# A nanobody against the centromere protein J C-terminal domain-containing protein of Pseudomonas

The nanobody covered a stretch of β-strands bearing tryptophans and tyrosines, bordered by loops carrying aspartates. This surface belongs to a Pseudomonas centromere protein J C-terminal domain-containing protein, possibly shown here as a single domain. All structures and binding effects below came from computation rather than experiment.

Target sequence: MGVAKNPDGSISLSDGSLVNPGQTAVTRPDGIIQHVDGRVEHPDGRIVWPDDTVEYPDGRIVWADGTEQLADGSIKYPDGLAYDAQGNLQEL

Starting nanobody: QVQLQESGGGLVQAGGSLRLSCAASGSISSIDAVGWYRQAPGKQREFVAISPGGRANYAGSVKGRFTISRDNAKNTVYLQMNSLEPEDTAVYYCNVIIGREHYWGQGTQVTVSA

The predicted pose of the binder on its target:
């Protein structure tokens, strides 16, 4: 059994994973971080939520259906329909 | 036809909290997303929050302070606003998306005094 508690309260697992001191997340050797709330952080900075929503480091959020929302709140649906940062429909 | 009516606005001191409500009525099918926008005097309407499901995206200026939610049984959308700042002073508009159509309320005034 390769479980070891570290001085800062984190826990090292035998597969090389690290449980944080609050035991709310596990960092895998490949850099993936699994949280107790179900979100998964990837080494490229993406956060994947249990509802399949994806957050990107630039503030872009992609909804489960592929709809893109930029950090300014503008929305682009998969079929090309779009609303600007003020919530107004955009012409294609 | 969908009608939205906001409530819960008012005058509050900086650091205070308000909870906005938005009641949806009319011919309501499945709601795709709920949101809030705001317009301060002399500025364009800006995005505050939107939630296509159980998760939400927030404008950077309100992250950590505002929480959007909804109660589908009551067709009601909420915005919990904490740690309010004078810069949050604006008319707040409820936004509901049904079938890719955006529906808007008439707005509720929030005024945050120093």
């Amino acid at each position: 059994m390769g479980v070891a508690k570290n001085p800062d309260g984190s826990i090292s697992l035998s597969d090389g994973s690290l449980v944080n001191p609050g035991q709310t997340a596990v960092t895998r050797p490949d850099g993936i971080i699994q949280h107790v709330d179900g979100r998964v952080e990837h080494p490229d900075g993406r956060i994947v939520w249990p509802d399949d929503t994806v957050e990107y480091p630039d503030g872009r959020i992609v909804w489960a259906d592929g709809t893109e929302q930029l950090a300014d709140g503008s929305i682009k649906y998969p079929d090309g329909l779009a609303y600007d940062a003020q919530g107004n429909l955009q012409e294609l | 036809q969908v009608q939205l009516q906001e409530s819960g606005g008012g005058l509050v001191q900086a650091g205070g909290s308000l909870r906005l409500s938005c009641a949806a009525s009319g011919s309501i099918s499945s709601i795709d997303a709920v949101g809030w926008y705001r317009q301060a005097p002399g500025k364009q309407r800006e995005f505050v929050a939107i939630s296509p499901g159980g998760r939400a995206n927030y404008a950077g200026s309100v992250k950590g302070r505002f929480t959007i939610s909804r109660d589908n049984a009551k067709n009601t959308v909420y915005l919990q606003m904490n740690s309010l700042e004078p810069e949050d002073t604006a008319v707040y508009y409820c936004n509901v998306i049904i079938g890719r159509e955006h529906y808007w309320g008439q707005g509720t005034q929030v005024t945050v005094s120093a």

Numbering runs sequentially along each chain, without an antibody scheme. Mutations were always in the binder.

## Trial 1

Arg55 to His in CDR2 came with Arg100 to His and His102 to Phe in CDR3. The arginines had formed salt bridges with target Glu55 and Asp79, respectively, while His102 lay against target Tyr83.

The modelled interface improved, and this became the current lead. His55 hydrogen-bonded to target Trp49 and Glu55, and through backbone to Asp51 and Trp63. His100 hydrogen-bonded to target Asp79, and Phe102 touched target Tyr83 and Gly87. Compact rings may suit this aromatic surface, though no single mutation could be credited.

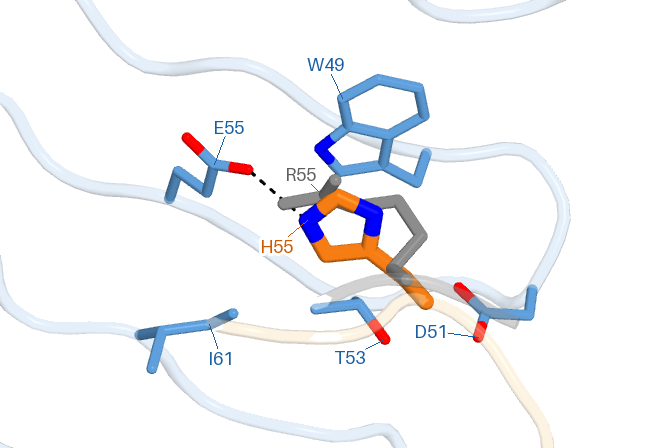
Arg55 to His, with the old side chain gray, the new one orange, and target Trp49, Asp51, Thr53 and Glu55 blue. Only one of the repeated predictions is pictured each time, with dashes for its possible hydrogen bonds; a bond that most other predictions lack is treated as absent in the text.

## Trial 2

Pro52 to Lys replaced a CDR2 residue that rested on target Trp63.

The variant was predicted to bind more tightly and became the current lead. Lys52 lay along target Trp63 and Thr67, with a backbone hydrogen bond to Trp63 and a salt bridge to Asp65. Lysine probably fitted because it offers a hydrocarbon stem, a charged tip and the backbone NH that proline lacks. Nearby, binder His55 traded its bonds to target Trp49 and Glu55 for a side-chain bond to Asp51.

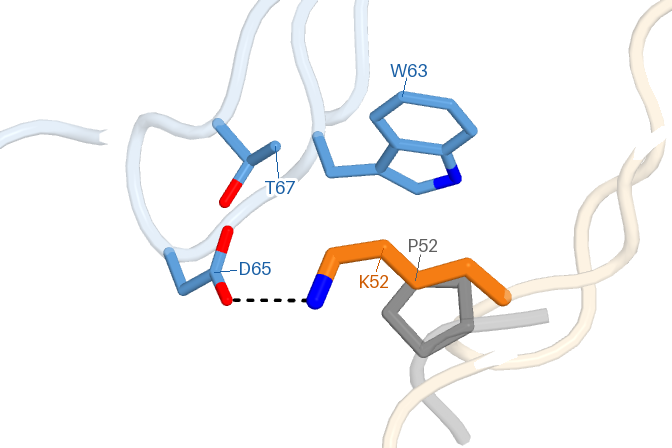
Pro52 to Lys, beside target Trp63, Asp65 and Thr67.

## Trial 3

This trial combined Asp32 to Pro in CDR1, Lys52 to Arg and Phe102 to Tyr. Asp32 had sat near the like-charged target Asp65, Lys52's partner, and Phe102 on target Tyr83 and Gly87.

Together they were predicted to diminish binding. Pro32 made no lasting contact, Arg52 added a hydrogen bond to target Thr67, and Tyr102 packed as before. These contacts did not explain the loss.

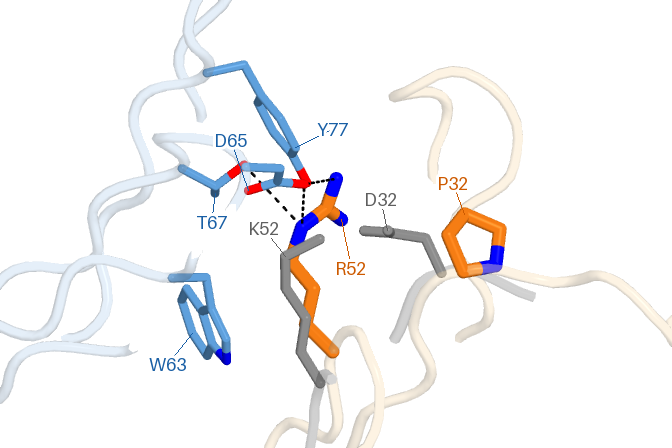
Lys52 to Arg and Asp32 to Pro, with target Trp63, Asp65 and Thr67.

## Trial 4

Asp32 to Gly and Phe102 to Leu accompanied Ile50 to Phe, at a CDR2 position that leaned on target Trp63.

The modelled interface deteriorated sharply. Phe50 additionally reached target Gln69 and Ile75, but Leu102 lost target Gly87 and Gly32 had no stable partner. Binder His100 also left target Tyr77, suggesting that the combination shifted the nanobody's seating.

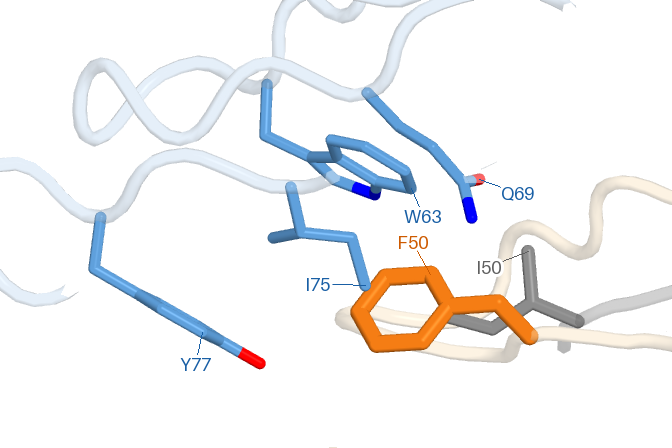
Ile50 to Phe, among target Trp63, Gln69 and Ile75.

## Trial 5

The mutations were His55 to Phe, Asn57 to Thr and Glu101 to Leu. His55 had hydrogen-bonded to target Asp51, and Asn57, also in CDR2, to target Gly59 and Gln69. Glu101 in CDR3 only grazed target Tyr83.

By the model, this design was less likely to bind. Phe55 packed broadly and Leu101 remained peripheral, but the bonds to target Asp51 and Gly59 disappeared. Extra packing apparently did not replace them.

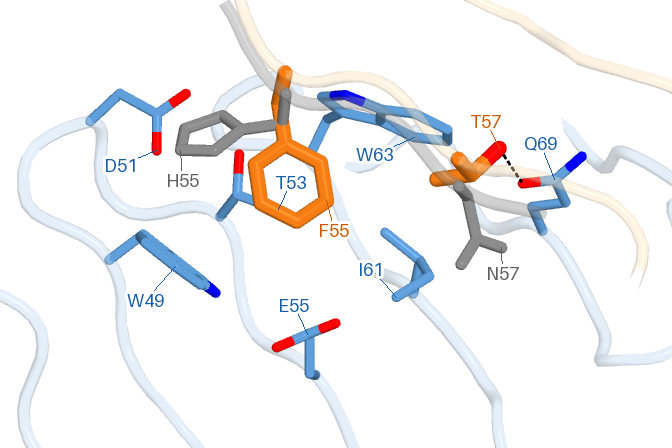
His55 to Phe and Asn57 to Thr, with target Trp49, Asp51, Ile61 and Gln69.

## Trial 6

His55 to Ile was joined by Ile97 to Val and His100 to Trp. His55 had nestled against target Trp49, Thr53 and Trp63. In CDR3, Ile97 brushed target Tyr77, while His100 engaged target Tyr77, Asp79 and Leu81.

Weaker binding was predicted. Val97 and Trp100 both packed against target Tyr77, but Ile55 lost target Trp63, and the histidines' hydrogen bonds to target Asp51 and Asp79 were gone, a plausible cost.

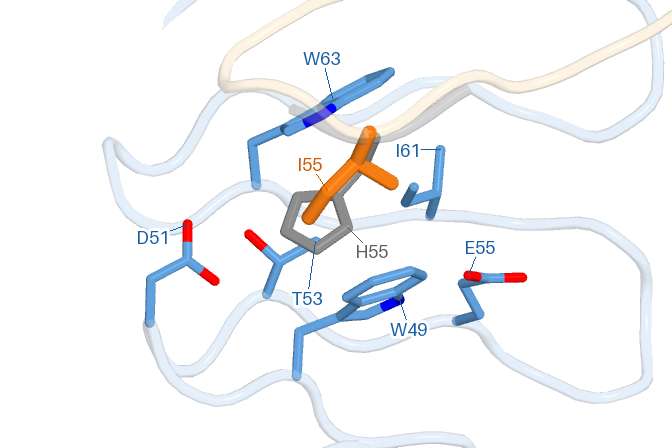
His55 to Ile, near target Trp49, Asp51, Thr53 and Trp63.

## Trial 7

Lys52 to Arg, alone, altered the residue paired with target Asp65.

Predicted binding was essentially unchanged, and the current lead stayed. Arginine kept lysine's contacts and added a hydrogen bond to target Thr67, so either long cation seemed adequate. Trial 3's loss therefore probably involved its other mutations.

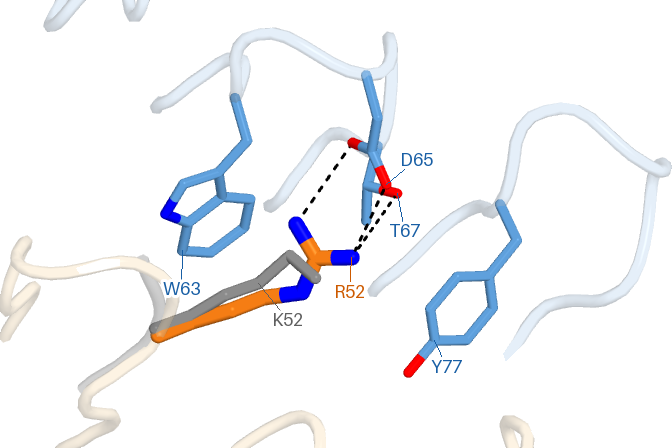
Lys52 to Arg, beside target Trp63, Asp65 and Thr67.

## Trial 8

Phe102 to Leu exchanged the ring lying against target Tyr83 and Gly87 for a branched chain.

The mutation was predicted to diminish binding. Leu102 retained Tyr83 but not Gly87. Elsewhere, binder Asn57 lost its bond to target Gly59, while binder Asp32 gained one to target Tyr77. A flat ring probably spans the tyrosine and glycine better than leucine can.

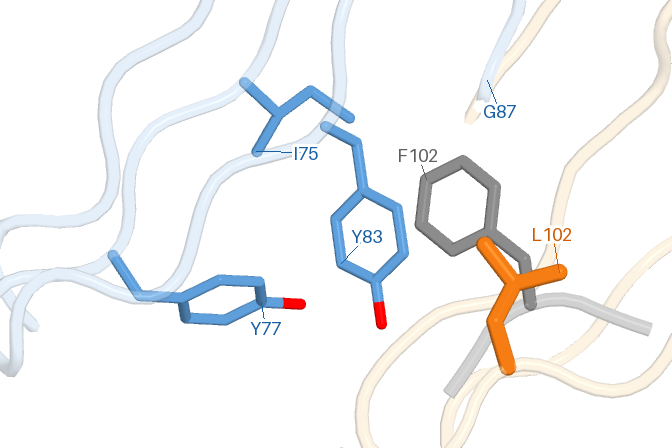
Phe102 to Leu, with target Tyr83 and Gly87.

## Trial 9

Lys52 to Asn, His55 to Asn and Phe102 to Leu changed residues that contacted target Asp65, Asp51 and Tyr83, respectively.

The design was far less likely to bind, by the model, and could not be placed reliably on the target. No new contacts could be read, though disturbing both CDR2 and CDR3 may have left too little anchorage.

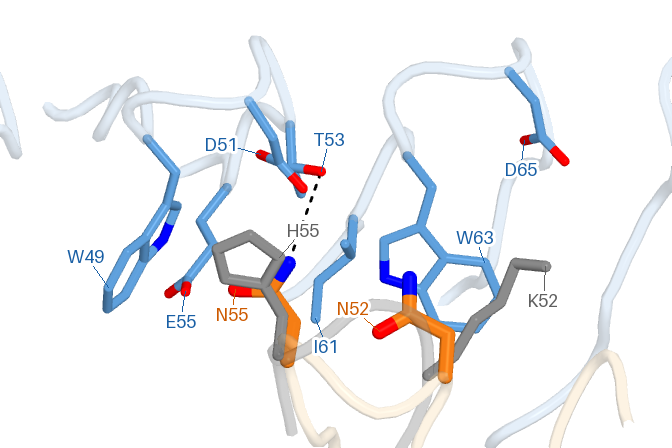
His55 to Asn and Lys52 to Asn, with target Trp49, Asp51, Trp63 and Asp65.

## Trial 10

Lys52 to Tyr and His100 to Tyr replaced the partners of target Asp65 and Asp79, alongside Phe102 to Leu.

This variant was predicted to bind much more weakly. Its position on the target was uncertain, so contacts offered no explanation. Chemically, tyrosine cannot reproduce lysine's salt bridge.

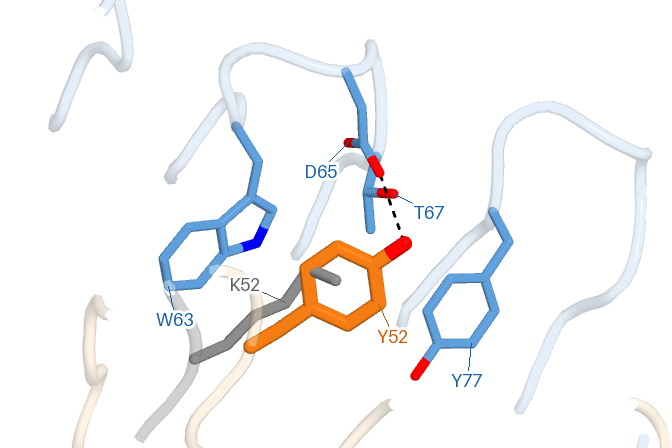
Lys52 to Tyr, with target Trp63, Asp65 and Thr67.

## Trial 11

Ile97 to Trp enlarged a side chain that only skimmed target Tyr77.

The modelled interface deteriorated. Trp97 did pack against that tyrosine and no contacts were lost, leaving the cause unclear. The bulky ring may have been awkward for CDR3 to accommodate.

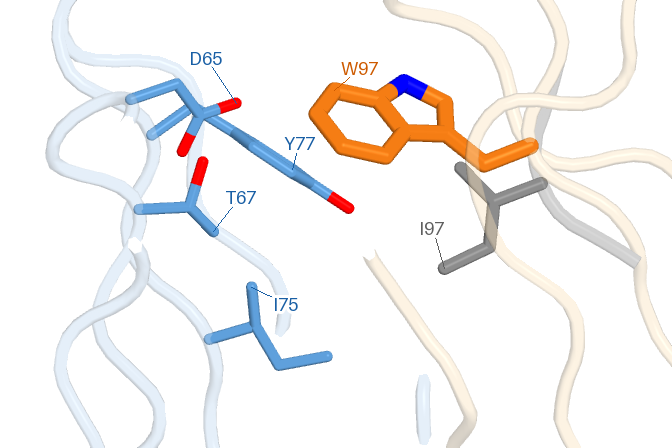
Ile97 to Trp, near target Ile75 and Tyr77.

## Trial 12

Lys52 to Leu, Gly53 to Lys and Phe102 to Lys came together. Lys52 had engaged target Trp63, Thr67 and Asp65, its neighbour Gly53 scarcely reached target Asp51, and Phe102 covered target Tyr83 and Gly87.

Binding was predicted to weaken. Lys53 took over Lys52's contacts, Leu52 met target Trp63 and Ile75, and Lys102 hydrogen-bonded to target Tyr83 and Gly87. Binder Ile50 slid off target Trp63, so a shifted CDR2, the missing ring at 102, or both may have been responsible.

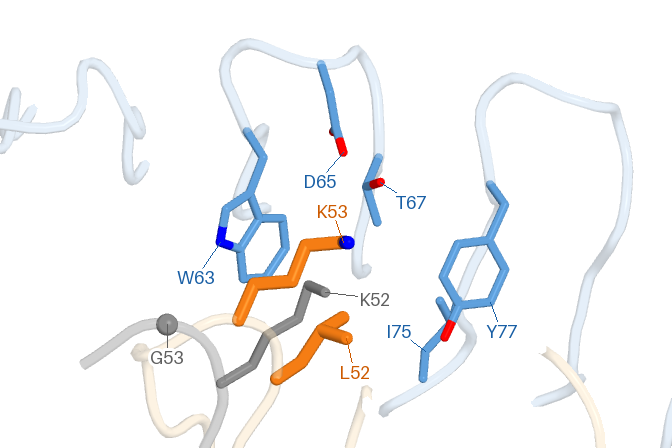
Lys52 to Leu and Gly53 to Lys, with target Trp63, Asp65, Thr67 and Ile75.

## Trial 13

Lys52 to Ile, Asn57 to Ser and Phe102 to Leu replaced residues touching target Asp65, Ile61 and Gly87, respectively.

The model made binding far less likely. All those contacts vanished, although Ile52 still lay on target Trp63 and Thr67, and Ser57 still bonded to target Gln69. Binder His100 also lost hold of target Tyr77 and Tyr83, and the losses probably accumulated.

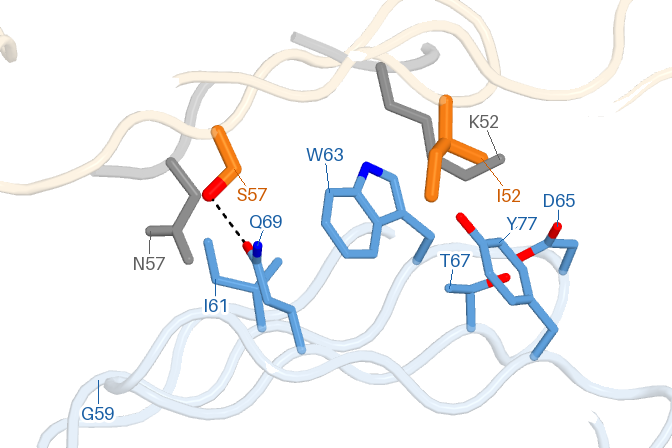
Lys52 to Ile and Asn57 to Ser, with target Ile61, Trp63, Asp65 and Gln69.

## Trial 14

Gly53 to Ser added a small side chain where the binder just brushed target Asp51.

The modelled interface held steady, and the current lead was kept. Ser53 only grazed target Asp51 and Trp63, consistent with a peripheral position.

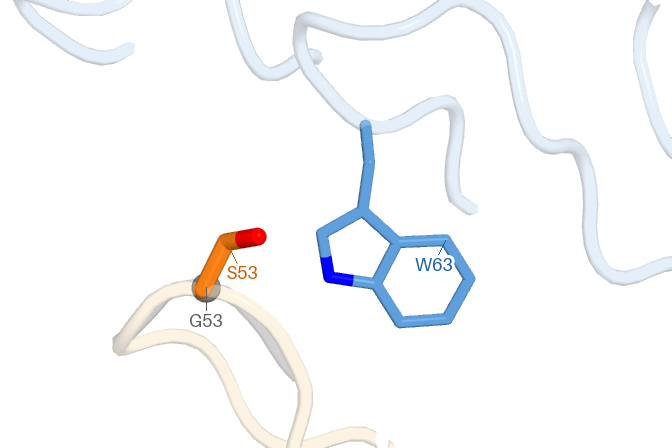
Gly53 to Ser, beside target Trp63.

## Trial 15

Gly53 to Arg put a long, positive side chain at that same spot near target Asp51.

Predicted binding stayed about level, so glycine remained. Arg53 touched target Asp65 without forming a salt bridge, perhaps because binder Lys52 already supplied one.

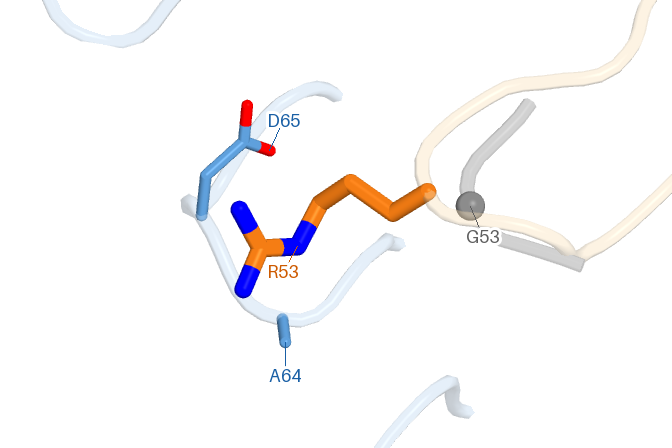
Gly53 to Arg, with target Ala64 and Asp65.

## Trial 16

His55 to Arg, His100 to Lys and Phe102 to His changed the partners of target Asp51, Asp79 and Gly87, respectively.

The variant was predicted to bind more weakly. Lys100 formed a salt bridge with target Asp79, but Arg55 lacked the bond to Asp51 and His102 missed Gly87. Binder Lys52 also lost its backbone bond to target Trp63. The new charge pair apparently could not compensate.

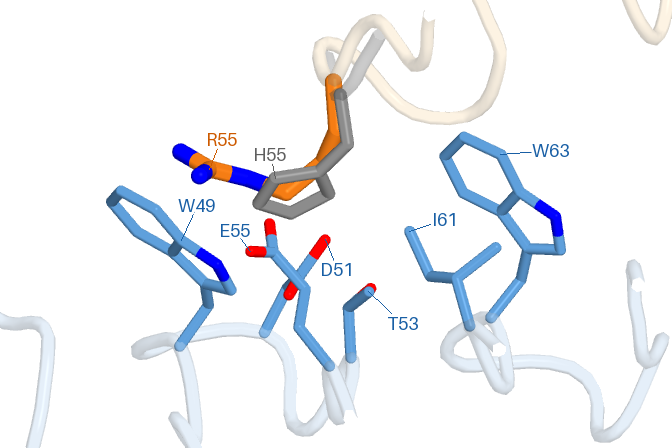
His55 to Arg, near target Trp49, Asp51, Thr53 and Trp63.

## The final design and what the target favors

The best design came from trial 2 and carried Pro52 to Lys, Arg55 to His, Arg100 to His and His102 to Phe. It was predicted to bind far more tightly than the start, with moderate confidence in the modelled interface.

Final sequence: QVQLQESGGGLVQAGGSLRLSCAASGSISSIDAVGWYRQAPGKQREFVAISKGGHANYAGSVKGRFTISRDNAKNTVYLQMNSLEPEDTAVYYCNVIIGHEFYWGQGTQVTVSA

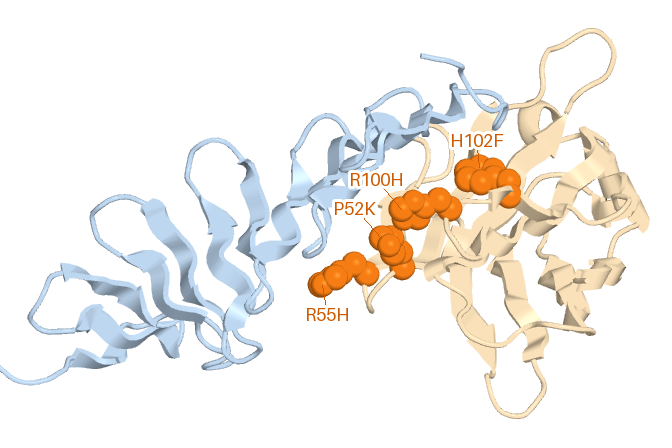
The final complex, with the target pale blue, the binder pale orange and side chains differing from the start as orange spheres.

The predictions favor a long cation at binder position 52, lying across target Trp63 to reach Asp65, and phenylalanine at 102 against target Tyr83 and Gly87. Single mutations supported both choices. On evidence from combined mutations only, they also favor histidines at 55 and 100, which pack against target aromatics while bonding to aspartates, and keeping Ile50 and the hydrogen-bonding Asn57. Binder framework residues Tyr37, Gln44, Arg45 and Trp104, never varied, held the target loop from Gln86 to Asn88.

Binder position 53 tolerated serine or arginine without gain. The predictions discourage tryptophan at 97, leucine at 102, and combinations that trade polar contacts for hydrophobic bulk or disturb the CDR2 and CDR3 anchors together.